How does a binder grip a surface where greasy side chains lie among charged and polar ones? That was the problem on this largely helical site of a bacterial Lacal_2735 family protein: covering a hydrophobic patch can pay, but burying a polar group without a partner has a cost.

The target sequence was: MTKKQAEQFNKMRAALLRISKMYQTPAQLRKSSKSQFGLDYEEALEMTYENLQSEAAAAVKGVKEVQP

The starting binder, a 125-residue nanobody, was: QVQLVESGGGSVQAGGSLRLSCAASGRTNSIFAMAWFRQAPGKERENVAVIKRARSRTYYAESVKGRFTISRDNAKNTVYLQMNSLKPEDTAVYYCAASLLFAGDGSGEDDYAYWGQGTQVTVSS

Predicted starting complex, target first:
């Protein structure tokens, strides 16, 4: 594995870990999105969706399929 | 979709001062925290200072408390690190980073999805 491939792998791994473990759930947003961030629940959900898409896109940017 | 560009690095004598800037562009309304990290040669990258969107709450590493100040200009989408009383030990590449809303609390390096290219700070004795 090249240095560049290792860096890309770690970047993708970090993004997937944030997506899977660190984003607030709908229940958490419903409880606290207004008080913590000044956003209605629906606005917070929409932003969460956009942030997830943005993270995924950034993590795979320029990554090529690996051939065996 | 957040781009971060650092500026303001350079060389300075011990005891001197520098101000780093980090200009954010793109989906800046999605940012929860912005932070400065630094990495000296042969060392692990470390958090230096954090500023959070809400109420501008800040955090500083113990090694820089009282010497460094993080601040934000919302009109310019820019975060600053004012570095005073610089020591040779502060020599490192300084990175700006941003975390997104709803993804962690900005306390760990893994919370930060977007990173700048880095700017070199060199403090000579």
């Amino acid at each position: 594995m090249t240095k560049k491939q290792a860096e890309q792998f770690n970047k993708m791994r970090a993004a997937l870990l944030r997506i899977s473990k660190m984003y607030q759930t709908p229940a958490q947003l419903r409880k606290s999105s207004k008080s913590q961030f000044g956003l209605d629940y629906e606005e917070a959900l929409e932003m969460t969706y956009e942030n997830l898409q943005s993270e995924a896109a950034a993590a795979v940017k320029g990554v090529k399929e690996v051939q065996p | 979709q957040v781009q971060l560009v650092e500026s303001g690095g350079g060389s300075v004598q011990a005891g001197g001062s520098l101000r780093l800037s980090c200009a954010a562009s793109g989906r800046t309304n999605s940012i929860f925290a912005m932070a400065w990290f630094r990495q000296a040669p042969g060392k692990e990258r470390e958090n230096v200072a954090v500023i959070k969107r809400a109420r501008s709450r800040t955090y500083y590493a113990e090694s820089v408390k009282g010497r460094f100040t993080i601040s934000r200009d919302n009109a310019k989408n820019t975060v600053y690190l004012q570095m005073n009383s610089l020591k040779p030990e502060d020599t490192a590449v300084y990175y700006c980073a941003a975390s997104l809303l709803f993804a962690g609390d900005g306390s760990g390096e893994d919370d930060y999805a977007y990173w700048g290219q880095g700017t070199q700070v060199t403090v000579s004795s």

Nothing here rests on binding measurements; every structure and effect was predicted. Residues are numbered sequentially along each chain, not by an antibody scheme. Each variant was built on the baseline, the best design up to that point, and compared with it.

After p.Leu100Arg + p.Tyr114Trp, both in CDR3, predicted affinity was far lower. Leu100 had rested against the target's Asn51 and Glu55, while Tyr114 had hydrogen-bonded to its Ser54 and touched its Ala58. One mutation added charge and the other traded a hydroxyl for bulk, but no reliable pose emerged, and I could not apportion the blame.

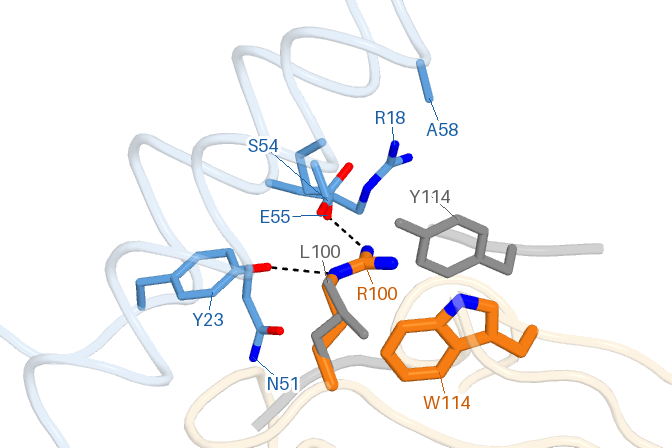
The p.Leu100Arg + p.Tyr114Trp mutations near target Asn51, Ser54, Glu55 and Ala58, with old side chains gray, new ones orange and target residues blue. Each close-up shows one of several predicted models, with close polar atoms joined by dashes; the text follows the consensus of the predictions, so the two can differ.

The p.Ala103Phe variant lost predicted affinity. This CDR3 alanine had sat against the target's Tyr23, and the phenylalanine version could not be placed with confidence. Perhaps a space that suited a methyl group had no room for a ring.

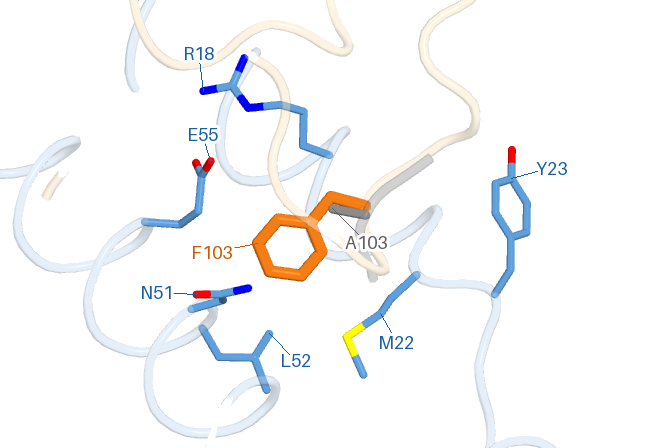
The p.Ala103Phe mutation with target Arg18, Met22 and Tyr23.

Modelled binding after p.Arg27Asn was much worse than the baseline's. In CDR1, Arg27 had lain along the target's Glu50, formed a salt bridge with it and hydrogen-bonded to neighbouring Asn51. The variant's pose was uncertain, but asparagine is short and neutral, so lost reach and charge seemed a likely cause.

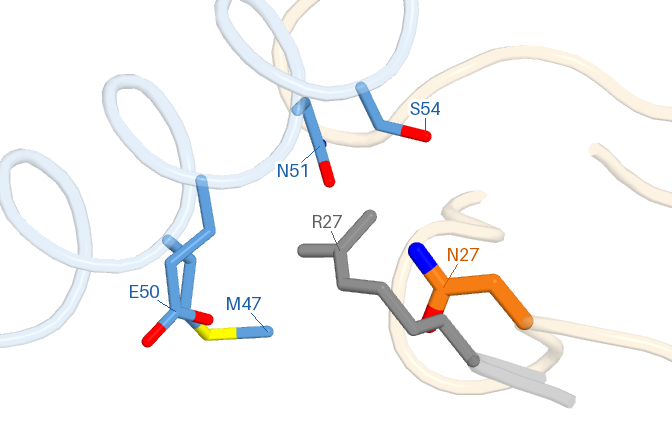
The p.Arg27Asn mutation with target Glu50, Asn51 and Ser54.

For p.Ala113Arg, the computed verdict was sharply worsened binding. Ala113, in CDR3, had touched the target's Glu55. You might expect arginine to pair with that acid, yet no dependable pose appeared. Its bulk, or repulsion from the target's nearby Arg18, may have outweighed any attraction.

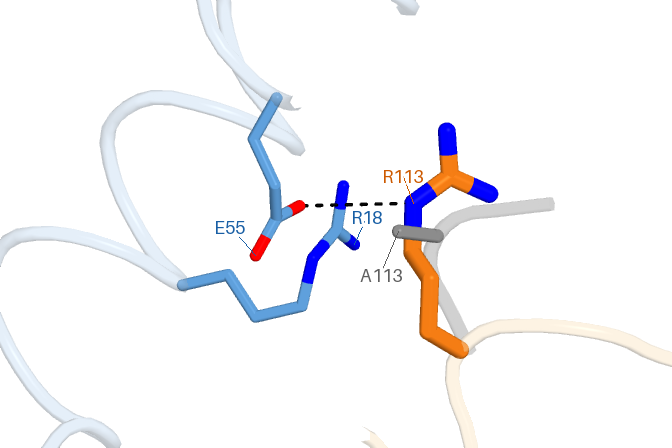
The p.Ala113Arg mutation with target Arg18 and Glu55.

With p.Phe32Leu, predicted binding improved. Phe32 in CDR1 had leaned on the target's Phe37; leucine kept that contact, added the target's Gln24, and the pose shifted. The binder's Arg27 and Ser30 backbone gained hydrogen bonds to target Ser54 and Asn51, respectively, and its Ala54 met target Gln36. In exchange, binder Gln1 lost its bond to target Ser54, and binder Leu101 left target Phe37 and Met47. The smaller hydrophobe apparently allowed a better seating, and this became the baseline.

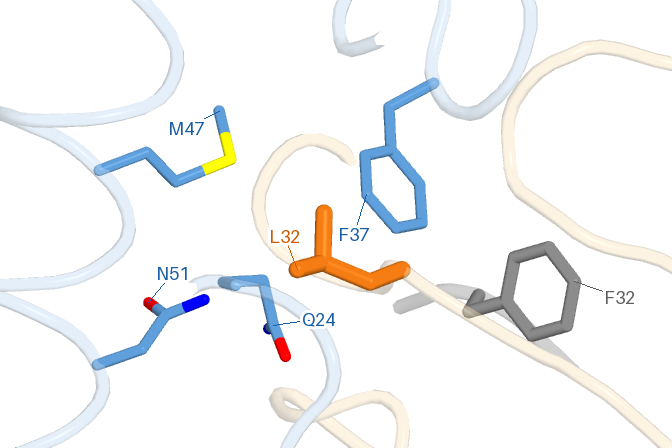
The p.Phe32Leu mutation with target Gln24 and Phe37.

The p.Leu100Tyr + p.Gly104Pro pair greatly reduced predicted affinity. Both CDR3 residues had used their backbones for hydrogen bonds, Leu100 to the target's Asn51, which it also packed against, and Gly104 to its Lys21. No trustworthy pose remained. Proline restricts the backbone and lacks an amide hydrogen, while tyrosine needs room; either could have disturbed the loop.

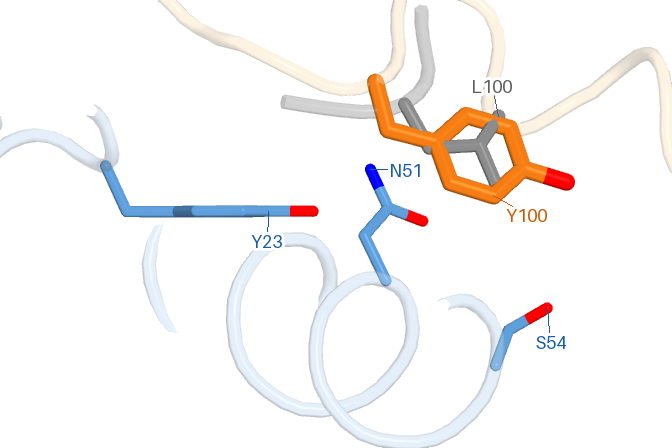
The p.Leu100Tyr mutation with target Tyr23, Asn51 and Ser54.

After p.Asp110Leu, predicted affinity was higher. This CDR3 aspartate had touched the target's Ala14 and made a backbone hydrogen bond to its Arg18. Leucine kept only the hydrogen bond, so the contacts did not explain the gain, although removing a carboxylate from a nonpolar neighbourhood may have helped. Leu110 joined Leu32 in the baseline.

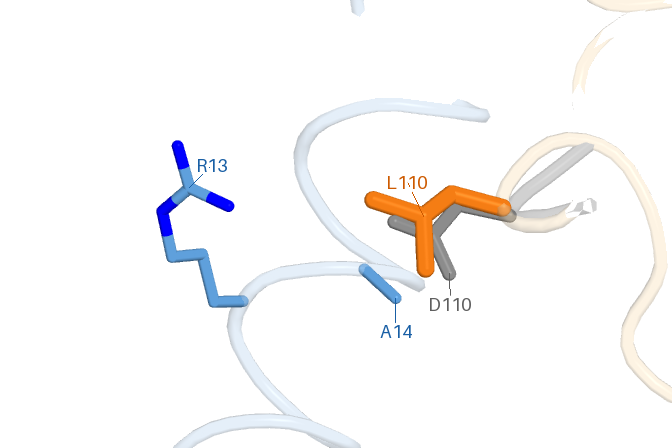
The p.Asp110Leu mutation with target Arg13 and Ala14.

The p.Leu100Asn variant lost a great deal of predicted affinity. Like leucine, asparagine packed against the target's Asn51 and bonded to it through the backbone. With the contacts unchanged, I could only infer that a polar amide was costlier to take out of water than a hydrocarbon of similar size.

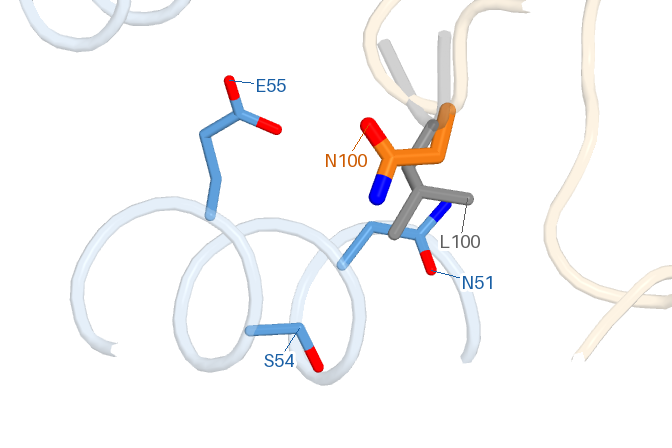
The p.Leu100Asn mutation with target Asn51, Ser54 and Glu55.

Modelled binding after p.Phe102Ile was about on par with the baseline's. Isoleucine preserved this CDR3 position's backbone hydrogen bonds to target Tyr23 and Gln24, and its packing on target Phe37. Packing on Tyr23 disappeared, as did the contact between binder Leu101 and target Arg18. The aromatic ring seemed dispensable, but with no gain, the baseline kept Phe102.

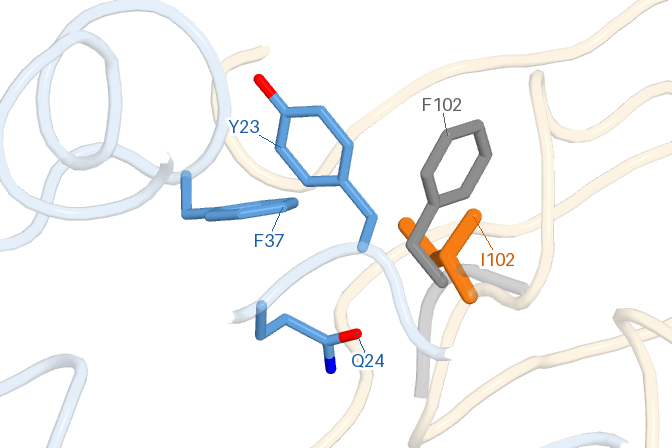
The p.Phe102Ile mutation with target Tyr23, Gln24 and Phe37.

For p.Leu101Asp, the computed verdict was far weaker binding. By now this CDR3 leucine nestled among the target's Arg18, Ile19, Met22, Leu52 and Glu55. Aspartate gave no credible pose, plausibly because it brought a charge into a largely greasy pocket with an acid already at its edge.

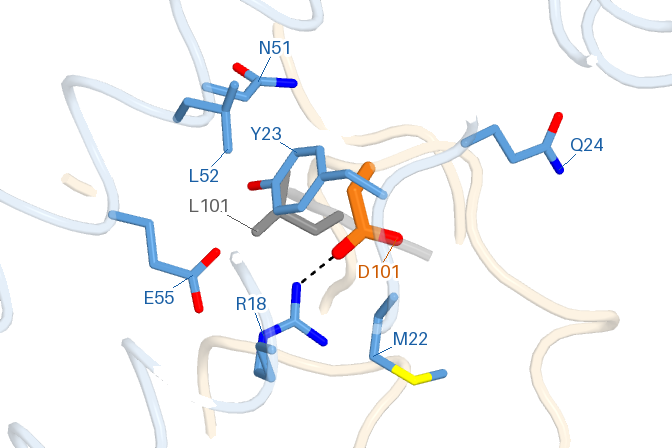
The p.Leu101Asp mutation with target Arg18, Met22, Leu52 and Glu55.

With p.Leu100Ser, predicted binding suffered badly. Serine retained leucine's contacts with target Asn51 and even added a hydrogen bond to target Glu55. Elsewhere, binder Leu32 traded target Gln24 for Met47, and binder Arg57 lost a hydrogen bond to target Ser35. The new bond apparently could not make up for leucine's nonpolar bulk.

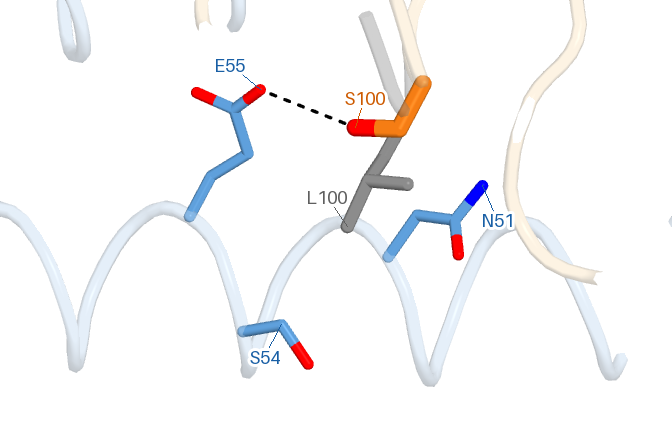
The p.Leu100Ser mutation with target Asn51, Ser54 and Glu55.

The p.Ser30Pro + p.Arg57Met pair reduced predicted affinity. In CDR1, proline gave up serine's backbone bond to target Asn51 and touched target Met47. In CDR2, arginine had held target Ser35 and Gln36, whereas methionine found no lasting partner, and the binder's Lys52 and Arg53 lost hydrogen bonds too. Binder Asn29 and Leu100 gained bonds to target Glu50 and Glu55, respectively, seemingly too little compensation, though the two mutations could not be judged separately.

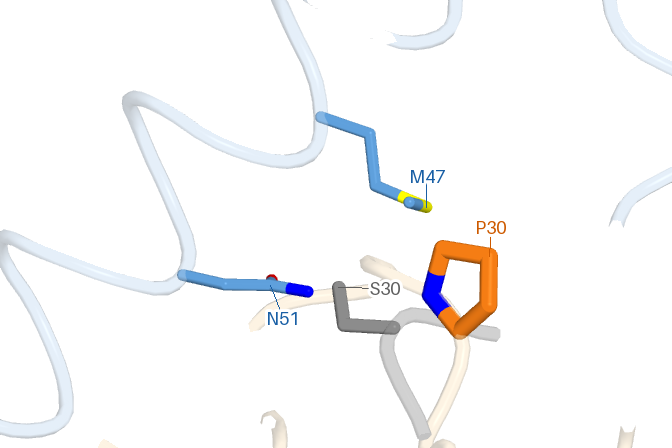
The p.Ser30Pro mutation with target Met47 and Asn51.

After p.Leu101Tyr + p.Asp111Glu, both in CDR3, predicted affinity was much lower. Leu101 had filled the pocket around target Ile19, Met22 and Leu52, and Asp111 had formed a salt bridge with target Lys21. The pose became unreliable. Glutamate preserved the charge, so I suspected the large, polar-tipped tyrosine, but this pairing could not prove it.

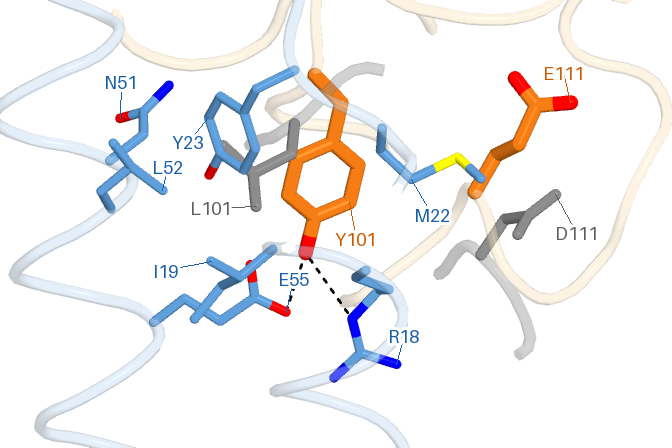
The p.Leu101Tyr + p.Asp111Glu mutations with target Arg18, Ile19, Met22 and Leu52.

The p.Leu101Ile + p.Phe102Met variant gained predicted affinity. Isoleucine kept all of leucine's pocket partners and added target Asn51. Methionine stopped packing on target Tyr23 but preserved the backbone bonds to Tyr23 and Gln24 and the contact with Phe37. The binder's Leu100 and Tyr114 also settled against target Glu55, the tyrosine adding a hydrogen bond. Reshaping the loop's hydrophobic surface may have improved the fit; the credit belonged to the pair, and both entered the baseline.

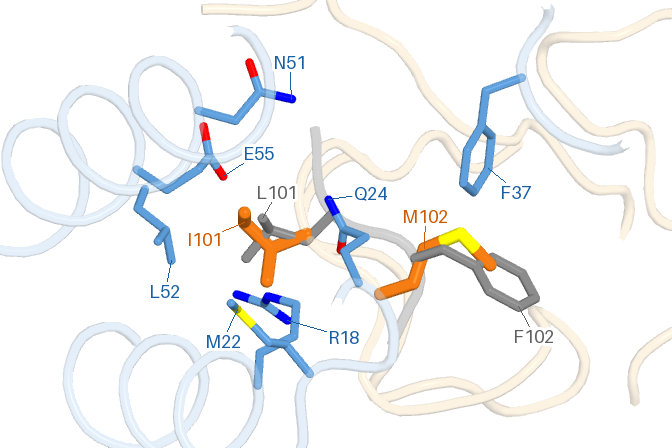
The p.Leu101Ile + p.Phe102Met mutations with target Met22, Phe37, Asn51 and Leu52.

Modelled binding after p.Gly104Tyr was far worse than the baseline's. This CDR3 glycine had only grazed the target's Tyr23, yet replacing it left no convincing pose. Glycine may have supplied a backbone shape or close clearance that neither tyrosine nor the earlier proline could match.

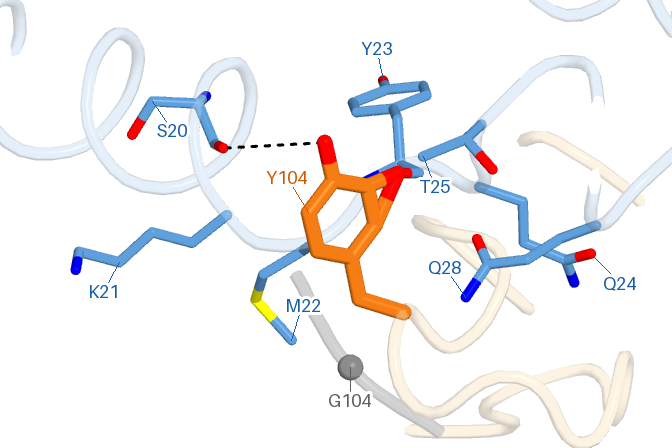
The p.Gly104Tyr mutation with target Lys21, Met22, Tyr23 and Gln24.

For p.Leu32Glu + p.Ala54Val, the computed verdict was greatly worsened binding. Glutamate hydrogen-bonded to target Gln24 but abandoned leucine's contact with Phe37. In CDR2, alanine had bonded to the backbone of target Gln36 and packed on Gln36 and Phe37; valine merely brushed Gln36. Binder Arg27 moved from target Ser54 back to Glu50 and Asn51, while binder Ser30 and Lys52 lost hydrogen bonds. Uncovering Phe37 was a plausible cost, to which either mutation could have contributed.

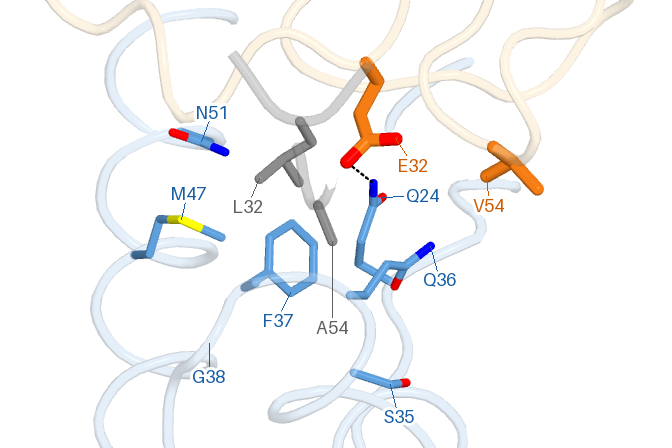
The p.Leu32Glu + p.Ala54Val mutations with target Gln24, Gln36 and Phe37.

With p.Leu100Gln, predicted binding suffered heavily. Glutamine kept the contacts with target Asn51 and gained a hydrogen bond to target Ser54, but lost leucine's packing on Glu55 and backbone bond to Gln24. Binder Arg27 again returned to target Glu50, and binder Lys52 and Arg53 lost their bonds to target Gln36. Like asparagine and serine, glutamine seemed a poor substitute for a hydrophobe here.

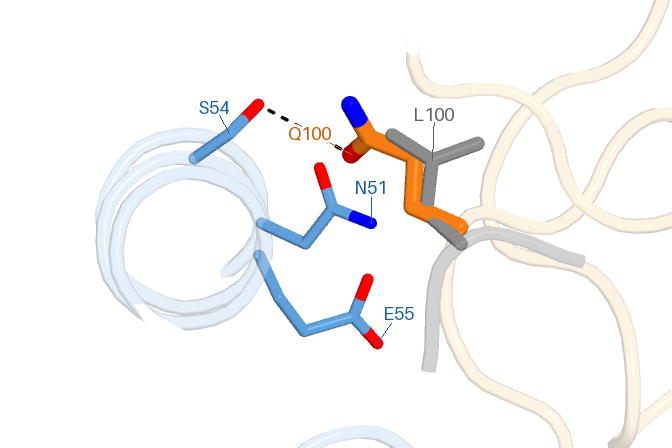
The p.Leu100Gln mutation with target Asn51, Ser54 and Glu55.

The p.Arg57Tyr + p.Asp105His pair reduced predicted affinity. Tyrosine still touched target Gln36, which binder Lys52 now packed against too, but it lost arginine's hold on Ser35. Position 105, in CDR3, had no stable partner before or after. The binder's Leu100 and Tyr114 also let go of target Glu55. Losing Ser35 echoed the methionine variant, though neither isolated position 57.

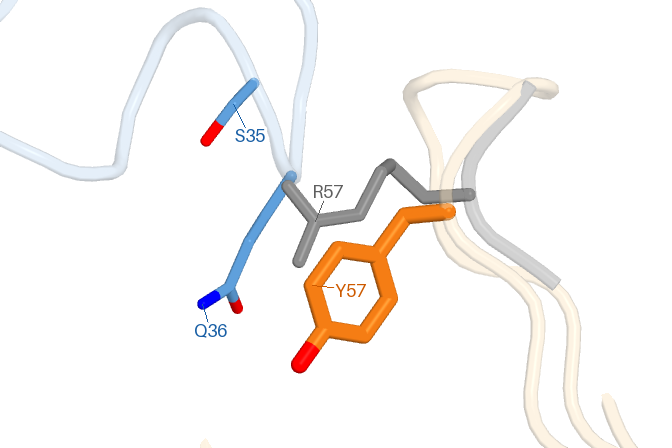
The p.Arg57Tyr mutation with target Ser35 and Gln36.

After p.Tyr112Arg, predicted affinity was far lower. This CDR3 tyrosine had made only glancing contact with the target's Arg18, and the variant had no well-defined pose. So slight a contact hardly explained the loss; arginine may have repelled Arg18, or the ring may have supported the loop.

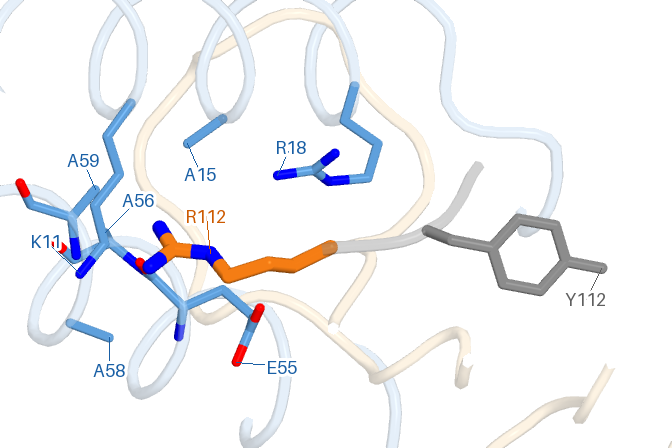
The p.Tyr112Arg variant laid onto the baseline's pose, with target Lys11, Ala15, Arg18 and Glu55.

The best design therefore carried p.Phe32Leu + p.Leu101Ile + p.Phe102Met + p.Asp110Leu. It was predicted to bind far better than the starting nanobody, with moderate confidence in the modelled interface.

Its sequence was: QVQLVESGGGSVQAGGSLRLSCAASGRTNSILAMAWFRQAPGKERENVAVIKRARSRTYYAESVKGRFTISRDNAKNTVYLQMNSLKPEDTAVYYCAASLIMAGDGSGELDYAYWGQGTQVTVSS

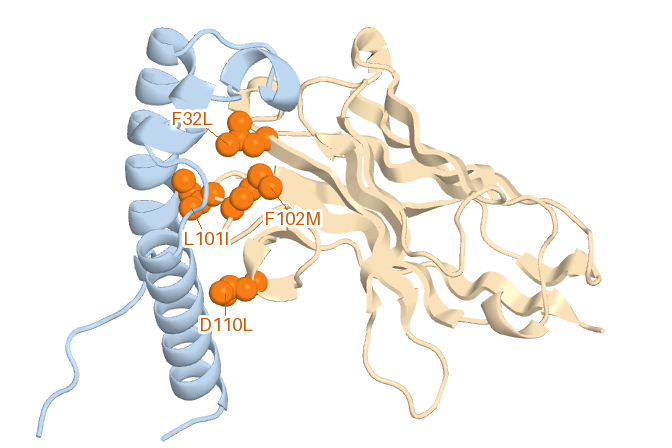
The whole final complex, with the target pale blue, the binder pale orange and side chains that differ from the start as orange spheres.

So what did this target want? The predictions favored a hydrophobic, mostly aliphatic stretch of CDR3: leucine at 100 against target Asn51 and Glu55, isoleucine or leucine at 101 in the pocket by target Ile19, Met22 and Leu52, and a nonpolar residue at 102 covering target Phe37 while its backbone bonded to Tyr23 and Gln24. They also favored leucine at 32, beside target Phe37, and at 110, which ended up against target Ala14 and Leu17.

Around that core, they favored keeping the binder's Arg27, finally bonded to target Ser54, and its Tyr112. Less certainly, they supported the CDR2 contacts of Lys52, Arg53, Ala54 and Arg57 along target Ser35 to Phe37, and Tyr114 against target Glu55. They disfavored polar or charged replacements at binder positions 100 and 101, and large side chains in place of Ala103, Gly104 or Ala113, even where an extra hydrogen bond or salt bridge looked within reach.